# Variants of a nanobody modelled against a putative N-acetylmannosamine-6-phosphate 2-epimerase

The target was a putative N-acetylmannosamine-6-phosphate 2-epimerase from Bacillota.

Target sequence: MKIEELKKGLVVSCQATSEEPMRDSSIMGRFAYAAQMGGAVGVRVNGIADILACKQMVKIPVIGIVKHVYPGYWSYITPTLRDVENVYMTGAEIIAIDATKLPKPEGKTTEELLTAVRKEFPDVLLMGDVSTLEEGLAAVELGCDLVSTTLAGYTEYTKNHEDNRIIELQAPDIQLVRELVEQVKIPVVAEGRYWDDTLAAEAFKAGAHNVVIGAGITRPQIITKKIVDNIQAYL

Starting nanobody (numbered sequentially, not by an antibody scheme): QLQLVESGGGLVQAGGSLRLSCTASGSTIQMGWFRQGPGKEREFVAVIVTSSGTTYYVDSVKGRFTISRDNAKNTLYLQMNSLKSEDTAVYYCAALYESGDAASEYWGKGTRVTVSS

A model of the two together, with the target as the first chain:
């Protein structure tokens, strides 16, 4: 089973936005291949072209999303049934969806979206990306097969407004992982600002099924910034 | 860190005009205006998608308000014409910042618009 293949392993997020120097589907495929060579058990990938490029390069499971901006909506990770269908058609083994309480396009609720997705794709493996314990509990009841802490710290109501660092360098919400593991019966994924083996180890001690690392592996400009910022303390 | 700085609020008579501005300190994928009137919940006013320039408006402001963006200055505008007393609110600039892992929403402190009859 694809979910079991992720157990106690590292998933690498292979993503770049339009403003990033690594924005190219062939580069995402090479990141996925490098991650597999290094022992990653899966990859997380945004967008149809990138997912297809990564699937050509690896045998490990691909968790697919599409980041689709809808005017006036702040939820953008696979936020509609049509977006789910598009990811489904790539053959991604797992589809991740924004399962926060944030409104979904066309005035839909998260409940309406997840209900429609399960009806249309009864056998699809769904990951619910959440920011709070309450959202995670709801995602389980609505038929998600995994729950992930992806959006903890990214929603307005979970953001640390006092931390002026770029969000990628802020601490992950390990307490949310712990709380979810205590209260849900499905696998809990630690994702969002997990940077290295030390933080991954803390997530595993909290009971995470697997850990996702993105910026710490596949975003060289952020890796460089972290090093530059940290060496200032030695000067 | 992304900063949003609004300006252009003030007191204006009904039927008058104001132009709000909001300068962003970094890249955005979507910017918009929201408002909160006295005793009301915050409501959507207008949005512009950075890449496409596509705009959307709440029905109550269509034909009166125009959202626009100066890409070179990274500045969002809201031209408000034919103002009505029900337009009285604190107007907030909001932006969706793409970080590569997930998007973060950012909000300005707001600028007050008062429309007198």
């Amino acid at each position: 089973m694809k979910i079991e293949e992720l157990k106690k392993g590292l998933v690498v997020s292979c993503q770049a936005t339009s403003e990033e120097p690594m924005r190219d589907s062939s580069i995402m495929g090479r990141f996925a291949y490098a991650a597999q060579m290094g022992g990653a058990v899966g990859v997380r990938v945004n967008g149809i072209a990138d997912i297809l490029a990564c699937k050509q390069m690896v045998k490990i499971p691909v968790i697919g999303i599409v980041k689709h901006v809808y005017p006036g909506y702040w939820s953008y990770i696979t936020p509609t049934l049509r977006d789910v269908e598009n990811v489904y058609m790539t053959g991604a083994e797992i589809i991740a969806i924004d399962a926060t309480k944030l409104p979904k396009p066309e005035g839909k609720t998260t409940e309406e979206l997840l209900t429609a997705v399960r009806k249309e794709f009864p056998d699809v493996l769904l990951m619910g990306d959440v920011s709070t314990l309450e959202e995670g509990l709801a995602a389980v009841e609505l038929g998600c097969d995994l729950v992930s802490t992806t959006l903890a710290g990214y929603t307005e109501y979970t953001k640390n407004h006092e931390d002026n660092r770029i969000i990628e360098l802020q601490a992950p919400d390990i307490q949310l992982v712990r709380e979810l593991v205590e209260q849900v019966k499905i696998p809990v994924v630690a994702e969002g600002r997990y940077w290295d083996d030390t933080l991954a180890a803390e997530a595993f001690k909290a009971g995470a099924h697997n850990v996702v690392i993105g910026a710490g592996i596949t975003r060289p400009q952020i890796i460089t910034k972290k090093i530059v910022d940290n060496i200032q303390a030695y000067l | 860190q992304l900063q949003l700085v609004e300006s252009g609020g003030g007191l204006v008579q009904a039927g008058g005009s104001l132009r709000l501005s909001c300068t962003a300190s970094g890249s955005t994928i979507q910017m918009g205006w929201f408002r909160q009137g006295p005793g009301k919940e915050r409501e959507f006013v207008a949005v512009i998608v950075t890449s496409s320039g596509t705009t959307y408006y709440v029905d109550s402001v269509k034909g009166r308000f125009t959202i626009s963006r100066d890409n070179a200055k990274n500045t969002l505008y809201l031209q408000m014409n034919s103002l009505k007393s029900e337009d009285t609110a604190v107007y907030y600039c909001a932006a969706l910042y793409e970080s590569g892992d997930a998007a973060s929403e950012y909000w300005g402190k707001g600028t007050r618009v008062t429309v007198s009859s």

All structures and binding effects described here were computed, not measured.

## 1. Leu96Phe

Binder Leu96, which rested against target Trp74, was replaced by phenylalanine. The mutation was predicted to destabilize the complex, and the starting design remained the baseline. The variant could not be placed reliably, perhaps because the ring was too bulky to fit beside the tryptophan.

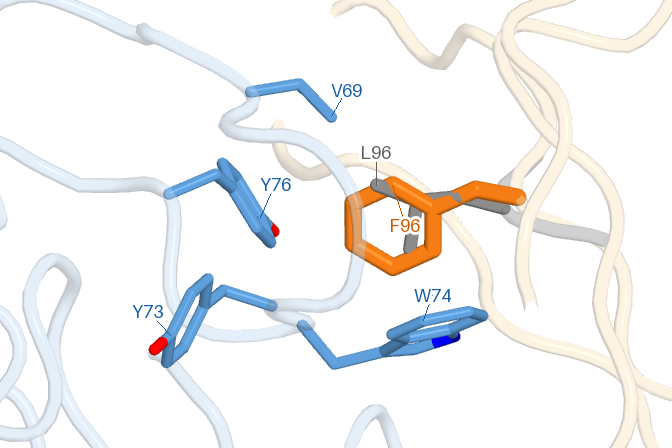
Leu96Phe, with the old side chain in gray, the new one in orange, and target Val69, Tyr73, Trp74 and Tyr76 in blue. In every panel, a dashed line is a polar contact in that particular model; the text goes by what most predictions agree on, which may be fewer bonds.

## 2. Val49Met and Ser104Thr

This step paired Val49Met, at a contact with target Pro71, with Ser104Thr, where the serine grazed target Tyr154, Lys159 and Ile167. Predicted binding was stronger, and both mutations entered the baseline.

Their own contacts were unchanged. Elsewhere, binder Gln30 gained a hydrogen bond to the target Tyr70 backbone, binder Ser99 traded a hydrogen bond with target Arg219 for one with Glu168, and binder Glu98 lost its salt bridge to target Lys67. Neither mutation could be credited alone.

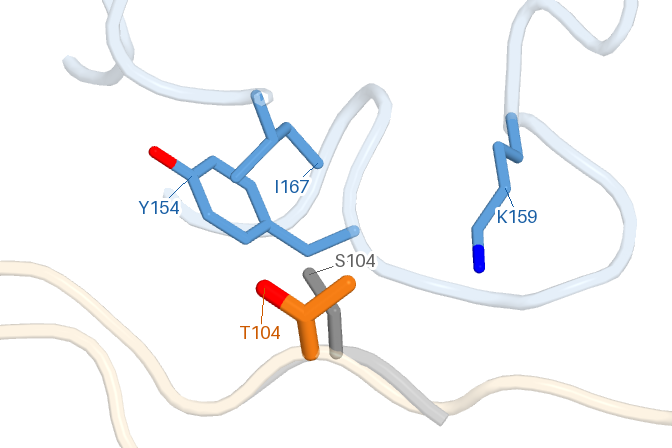
Ser104Thr with target Tyr154, Lys159 and Ile167.

## 3. Gln30Asp and Ser99Val

Gln30Asp was combined with Ser99Val. Binder Gln30 touched target Val69 and Trp74 and hydrogen-bonded to the backbone of Tyr70, Gly72 and Tyr73, while binder Ser99 bonded to target Glu168. The pair was predicted to be strongly deleterious and was dropped. No dependable binding geometry emerged. Aspartate, shorter and lacking an amide donor, may have been unable to maintain the backbone bonds.

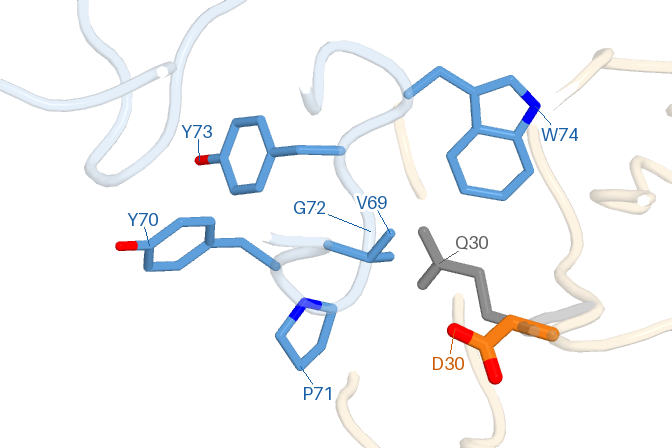
Gln30Asp, laid onto the earlier design's pose, with target Val69 through Trp74.

## 4. Ala95Arg and Ser99Asp

Binder Ala95, in marginal contact with target Trp74, became arginine, and Ser99, bonded to target Glu168, became aspartate. Predicted binding was far weaker, so the baseline stood. The variant's contacts were uncertain. Crowding by arginine or repulsion between aspartate and Glu168 could have contributed.

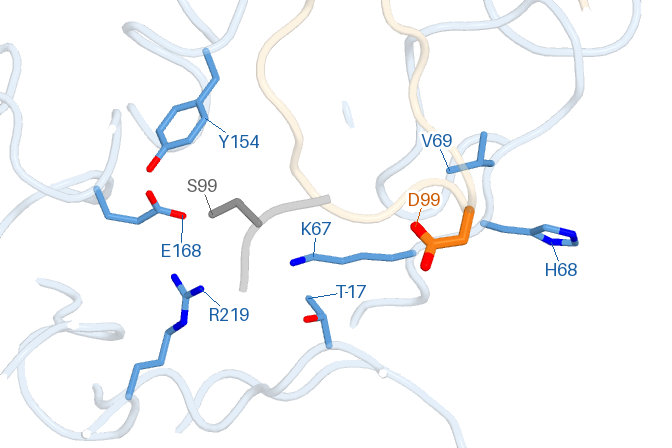
Ser99Asp, laid onto the earlier design's pose, with target residues including Lys67, Glu168 and Arg219.

## 5. Ala94Ile

Isoleucine replaced binder Ala94, whose methyl group met target Trp74. This mutation was predicted to destabilize the complex greatly and was not kept. The nanobody could not be positioned with confidence. There was probably too little room here for a large, branched side chain.

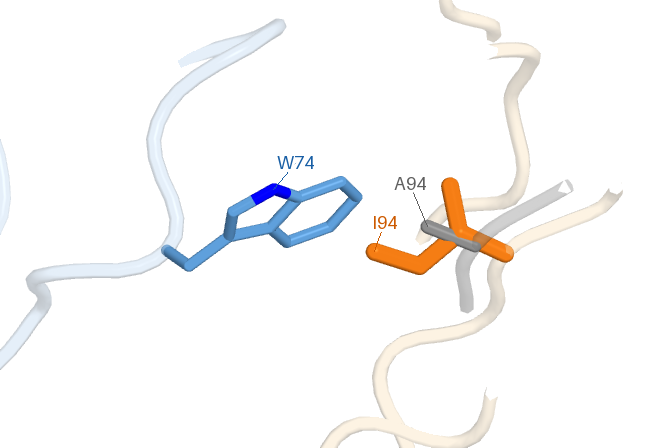
Ala94Ile with target Trp74.

## 6. Tyr106Asn

Binder Tyr106, which lay against target Lys159, was changed to asparagine. The effect was predicted to be neutral, and tyrosine was retained. Asn106 only brushed target Glu156 and Lys159, and binder Gln30 lost its bond to target Tyr70. The aromatic contact apparently contributed little.

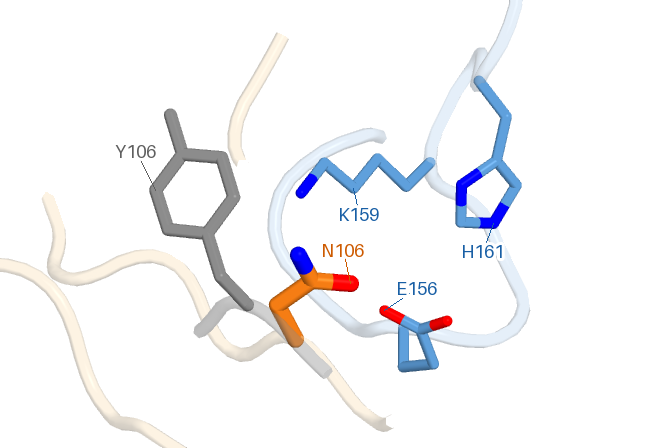
Tyr106Asn with target Glu156, Lys159 and His161.

## 7. Ala94His and Glu98Leu

Histidine replaced binder Ala94, next to target Trp74, and leucine replaced binder Glu98, which touched target Thr17. Together they were predicted to be deleterious and were discarded. No trustworthy interface was obtained. Crowding at position 94 would agree with step 5, although losing the polar glutamate may also have mattered.

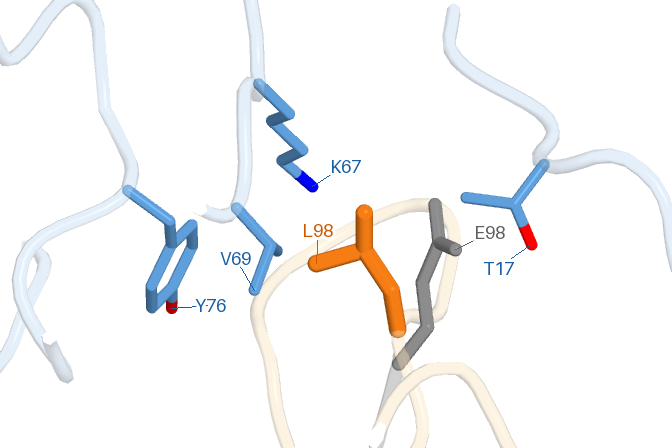
Glu98Leu with target Thr17, Lys67, Val69 and Tyr76.

## 8. Gly100Ser

Binder Gly100, whose backbone hydrogen-bonded to target Lys67, was mutated to serine. Predicted binding was essentially unchanged, and the baseline kept glycine. Ser100 preserved that bond and added packing and hydrogen bonds with target Arg219. The cost of desolvating these polar groups may have offset the added contacts.

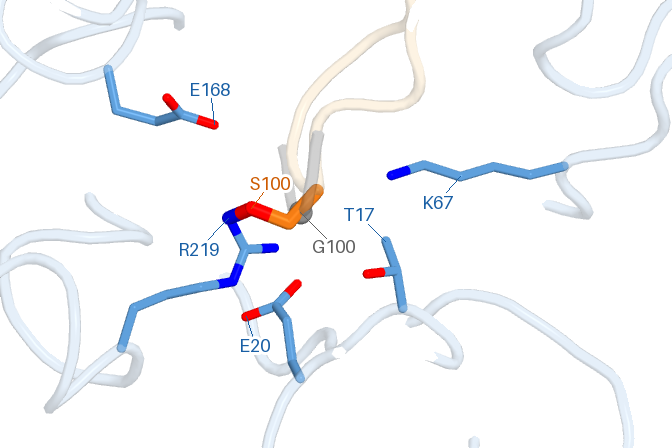
Gly100Ser with target Thr17, Glu20, Lys67, Glu168 and Arg219.

## 9. Ser99Val

Ser99Val was next made alone, replacing the binder serine that hydrogen-bonded to target Glu168. It was predicted to stabilize the complex greatly and was carried forward.

Val99 made only glancing contact with target Ile167 and Glu168. Binder Thr104, however, gained hydrogen bonds to target Lys159 and the Tyr154 backbone. The β-branched valine may have favored a better-fitting loop conformation, outweighing some lost packing elsewhere and the approach of binder Asp101 to the like-charged target Glu168. In hindsight, Gln30Asp was the likely liability in step 3.

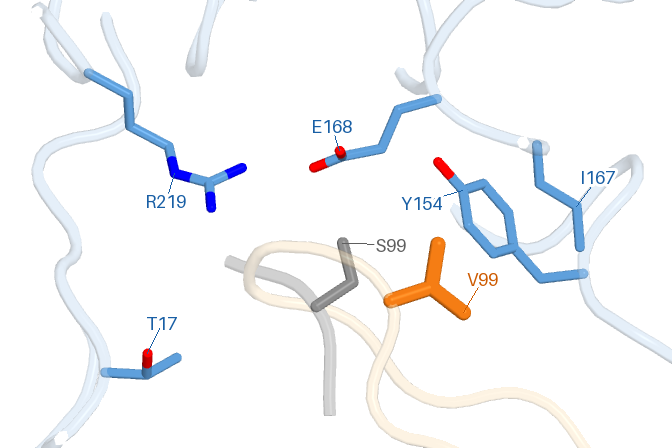
Ser99Val with target Thr17, Tyr154, Ile167, Glu168 and Arg219.

## 10. Glu105Ala and Tyr106Arg

Glu105Ala and Tyr106Arg were introduced together. Binder Glu105 contacted target Trp74 and Glu156, hydrogen-bonded to the Glu156 backbone, and bonded through its own backbone to target Lys159, which binder Tyr106 also touched. The combination was predicted to be neutral and was not adopted.

Ala105 kept the Trp74 and Lys159 contacts but lost those with Glu156, which instead formed a salt bridge with Arg106. A gain may have balanced a loss, but neither mutation was tested alone.

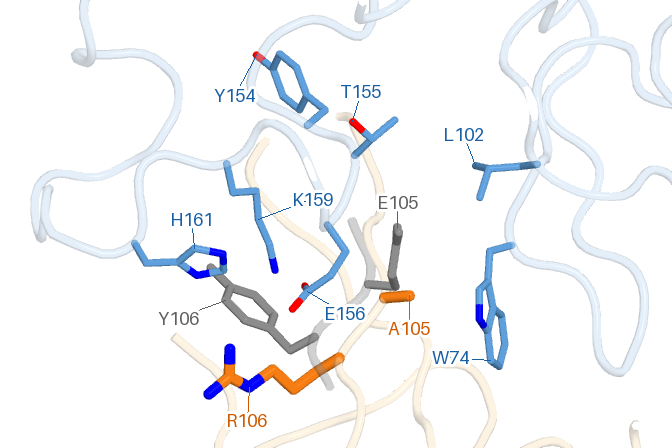
Glu105Ala and Tyr106Arg with target residues including Trp74, Glu156 and Lys159.

## 11. Val99Ile

Binder Val99, just within reach of target Ile167 and Glu168, was extended to isoleucine. Predicted binding was weaker, and valine stayed. Ile99 packed against Glu168, possibly placing extra hydrocarbon where the carboxylate would otherwise be solvated. β-Branching alone did not appear sufficient.

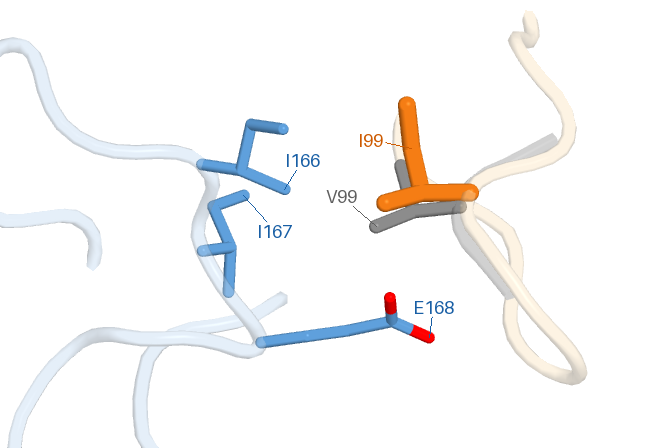
Val99Ile with target Ile166, Ile167 and Glu168.

## 12. Glu105Met

Methionine was substituted for binder Glu105, which engaged target Trp74, Glu156 and Lys159. Predicted to be strongly deleterious, the mutation was set aside. Met105 retained the packing and the Lys159 bond but lost the hydrogen bond to the Glu156 backbone, and binder Trp107 lost contact with Trp74. The missing bond may have mattered because, unlike in step 10, no salt bridge replaced it.

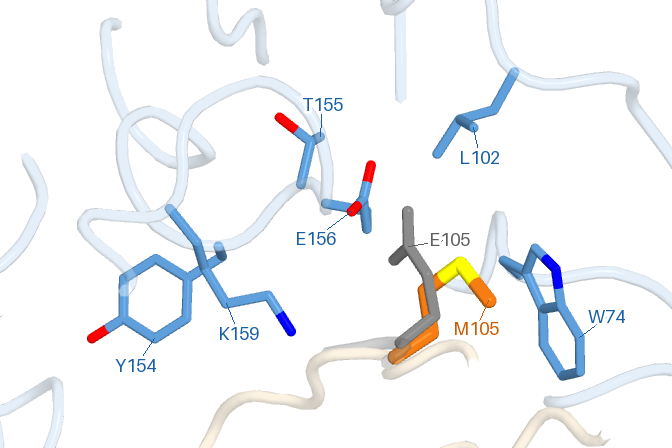
Glu105Met with target residues including Trp74, Glu156 and Lys159.

## 13. Val99Leu

Leucine took the place of binder Val99 at the edge of target Ile167 and Glu168. A large destabilization of the complex was predicted, leaving the baseline unchanged. Leu99 skimmed target Glu168 and Arg219, binder Asp101 reached target Gly214 and Ala215, and binder Gln30 regained contact with target Val69. These additions did not explain the loss, although they suggested that the loop had shifted.

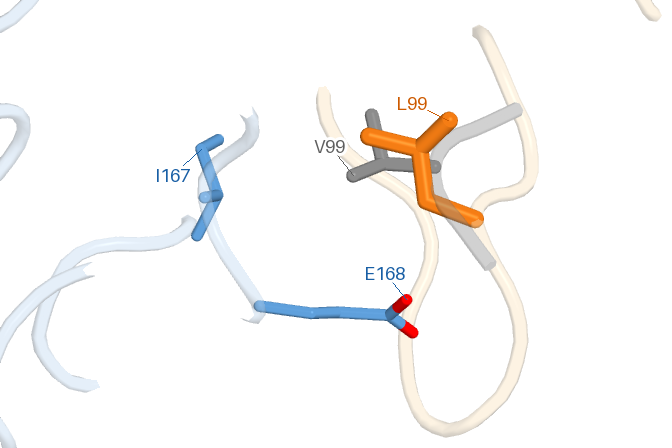
Val99Leu with target Ile167 and Glu168.

## 14. Leu96Gln

Binder Leu96, by now packed against target Val69 and Trp74, was changed to glutamine. The mutation was predicted to be beneficial and joined the baseline. Gln96 gave up Val69 but still lay against Trp74 and added a hydrogen bond to its backbone. A slender amide side chain probably suited this spot because it could satisfy a main-chain polar group, which neither leucine nor phenylalanine could do.

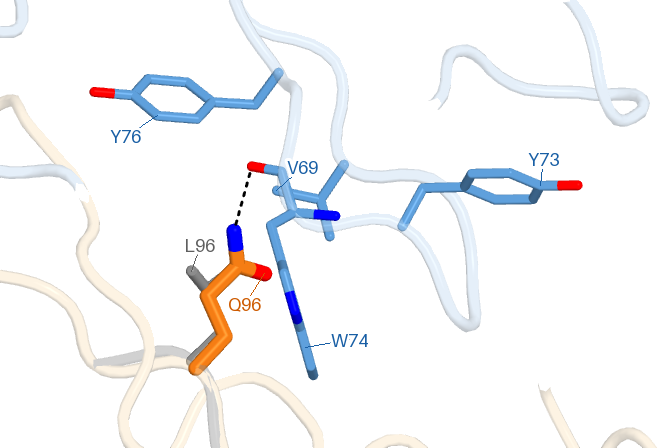
Leu96Gln with target Val69, Tyr73, Trp74 and Tyr76.

## 15. Glu105Gln

Binder Glu105, still in contact with target Trp74, Glu156 and Lys159, was converted to glutamine. Weaker binding was predicted, so glutamate was retained. Gln105 kept the Trp74 and Lys159 contacts but no longer touched Glu156, and binder Gln30 lost its bond to target Tyr70. Given the similar shapes of the two side chains, the carboxylate was probably the better acceptor for the Glu156 backbone.

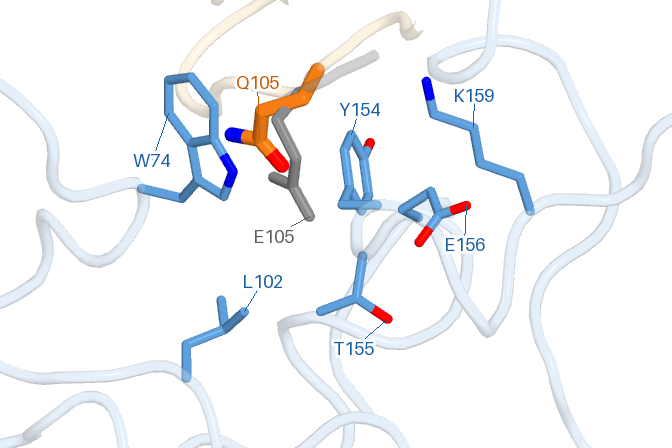
Glu105Gln with target residues including Trp74, Glu156 and Lys159.

## Final design and predicted preferences

The best design carried Val49Met, Leu96Gln, Ser99Val and Ser104Thr. Its interface was modelled with confidence, and its predicted binding was far stronger than that of the starting nanobody.

Final sequence: QLQLVESGGGLVQAGGSLRLSCTASGSTIQMGWFRQGPGKEREFVAVIMTSSGTTYYVDSVKGRFTISRDNAKNTLYLQMNSLKSEDTAVYYCAAQYEVGDAATEYWGKGTRVTVSS

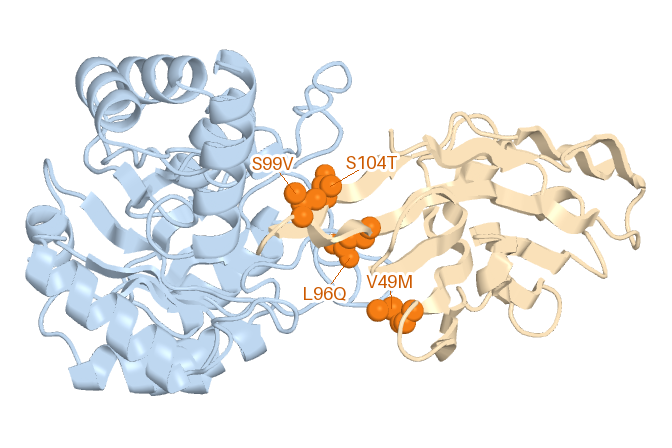
The final complex, with the target in pale blue, the binder in pale orange and the side chains that differ from the start as orange spheres.

The predictions favored a close fit around target Trp74 and hydrogen bonds to the backbone of its loop. In the binder, this meant glutamine at positions 30 and 96 and a small residue at 94, with Phe34 and Trp107 also meeting the tryptophan. Binder Val47, Met49 and Tyr56 covered target Pro71.

Along target Tyr154 to Lys159, the favored design made hydrogen bonds through Thr104 and Glu105, while position 106 was more tolerant. At position 99, compact valine was preferred to serine, isoleucine and leucine. The predictions argued against bulk at 94, phenylalanine at 96, larger aliphatic residues at 99, probably aspartate at 30, and removal of the carboxylate at 105 without another polar link to target Glu156.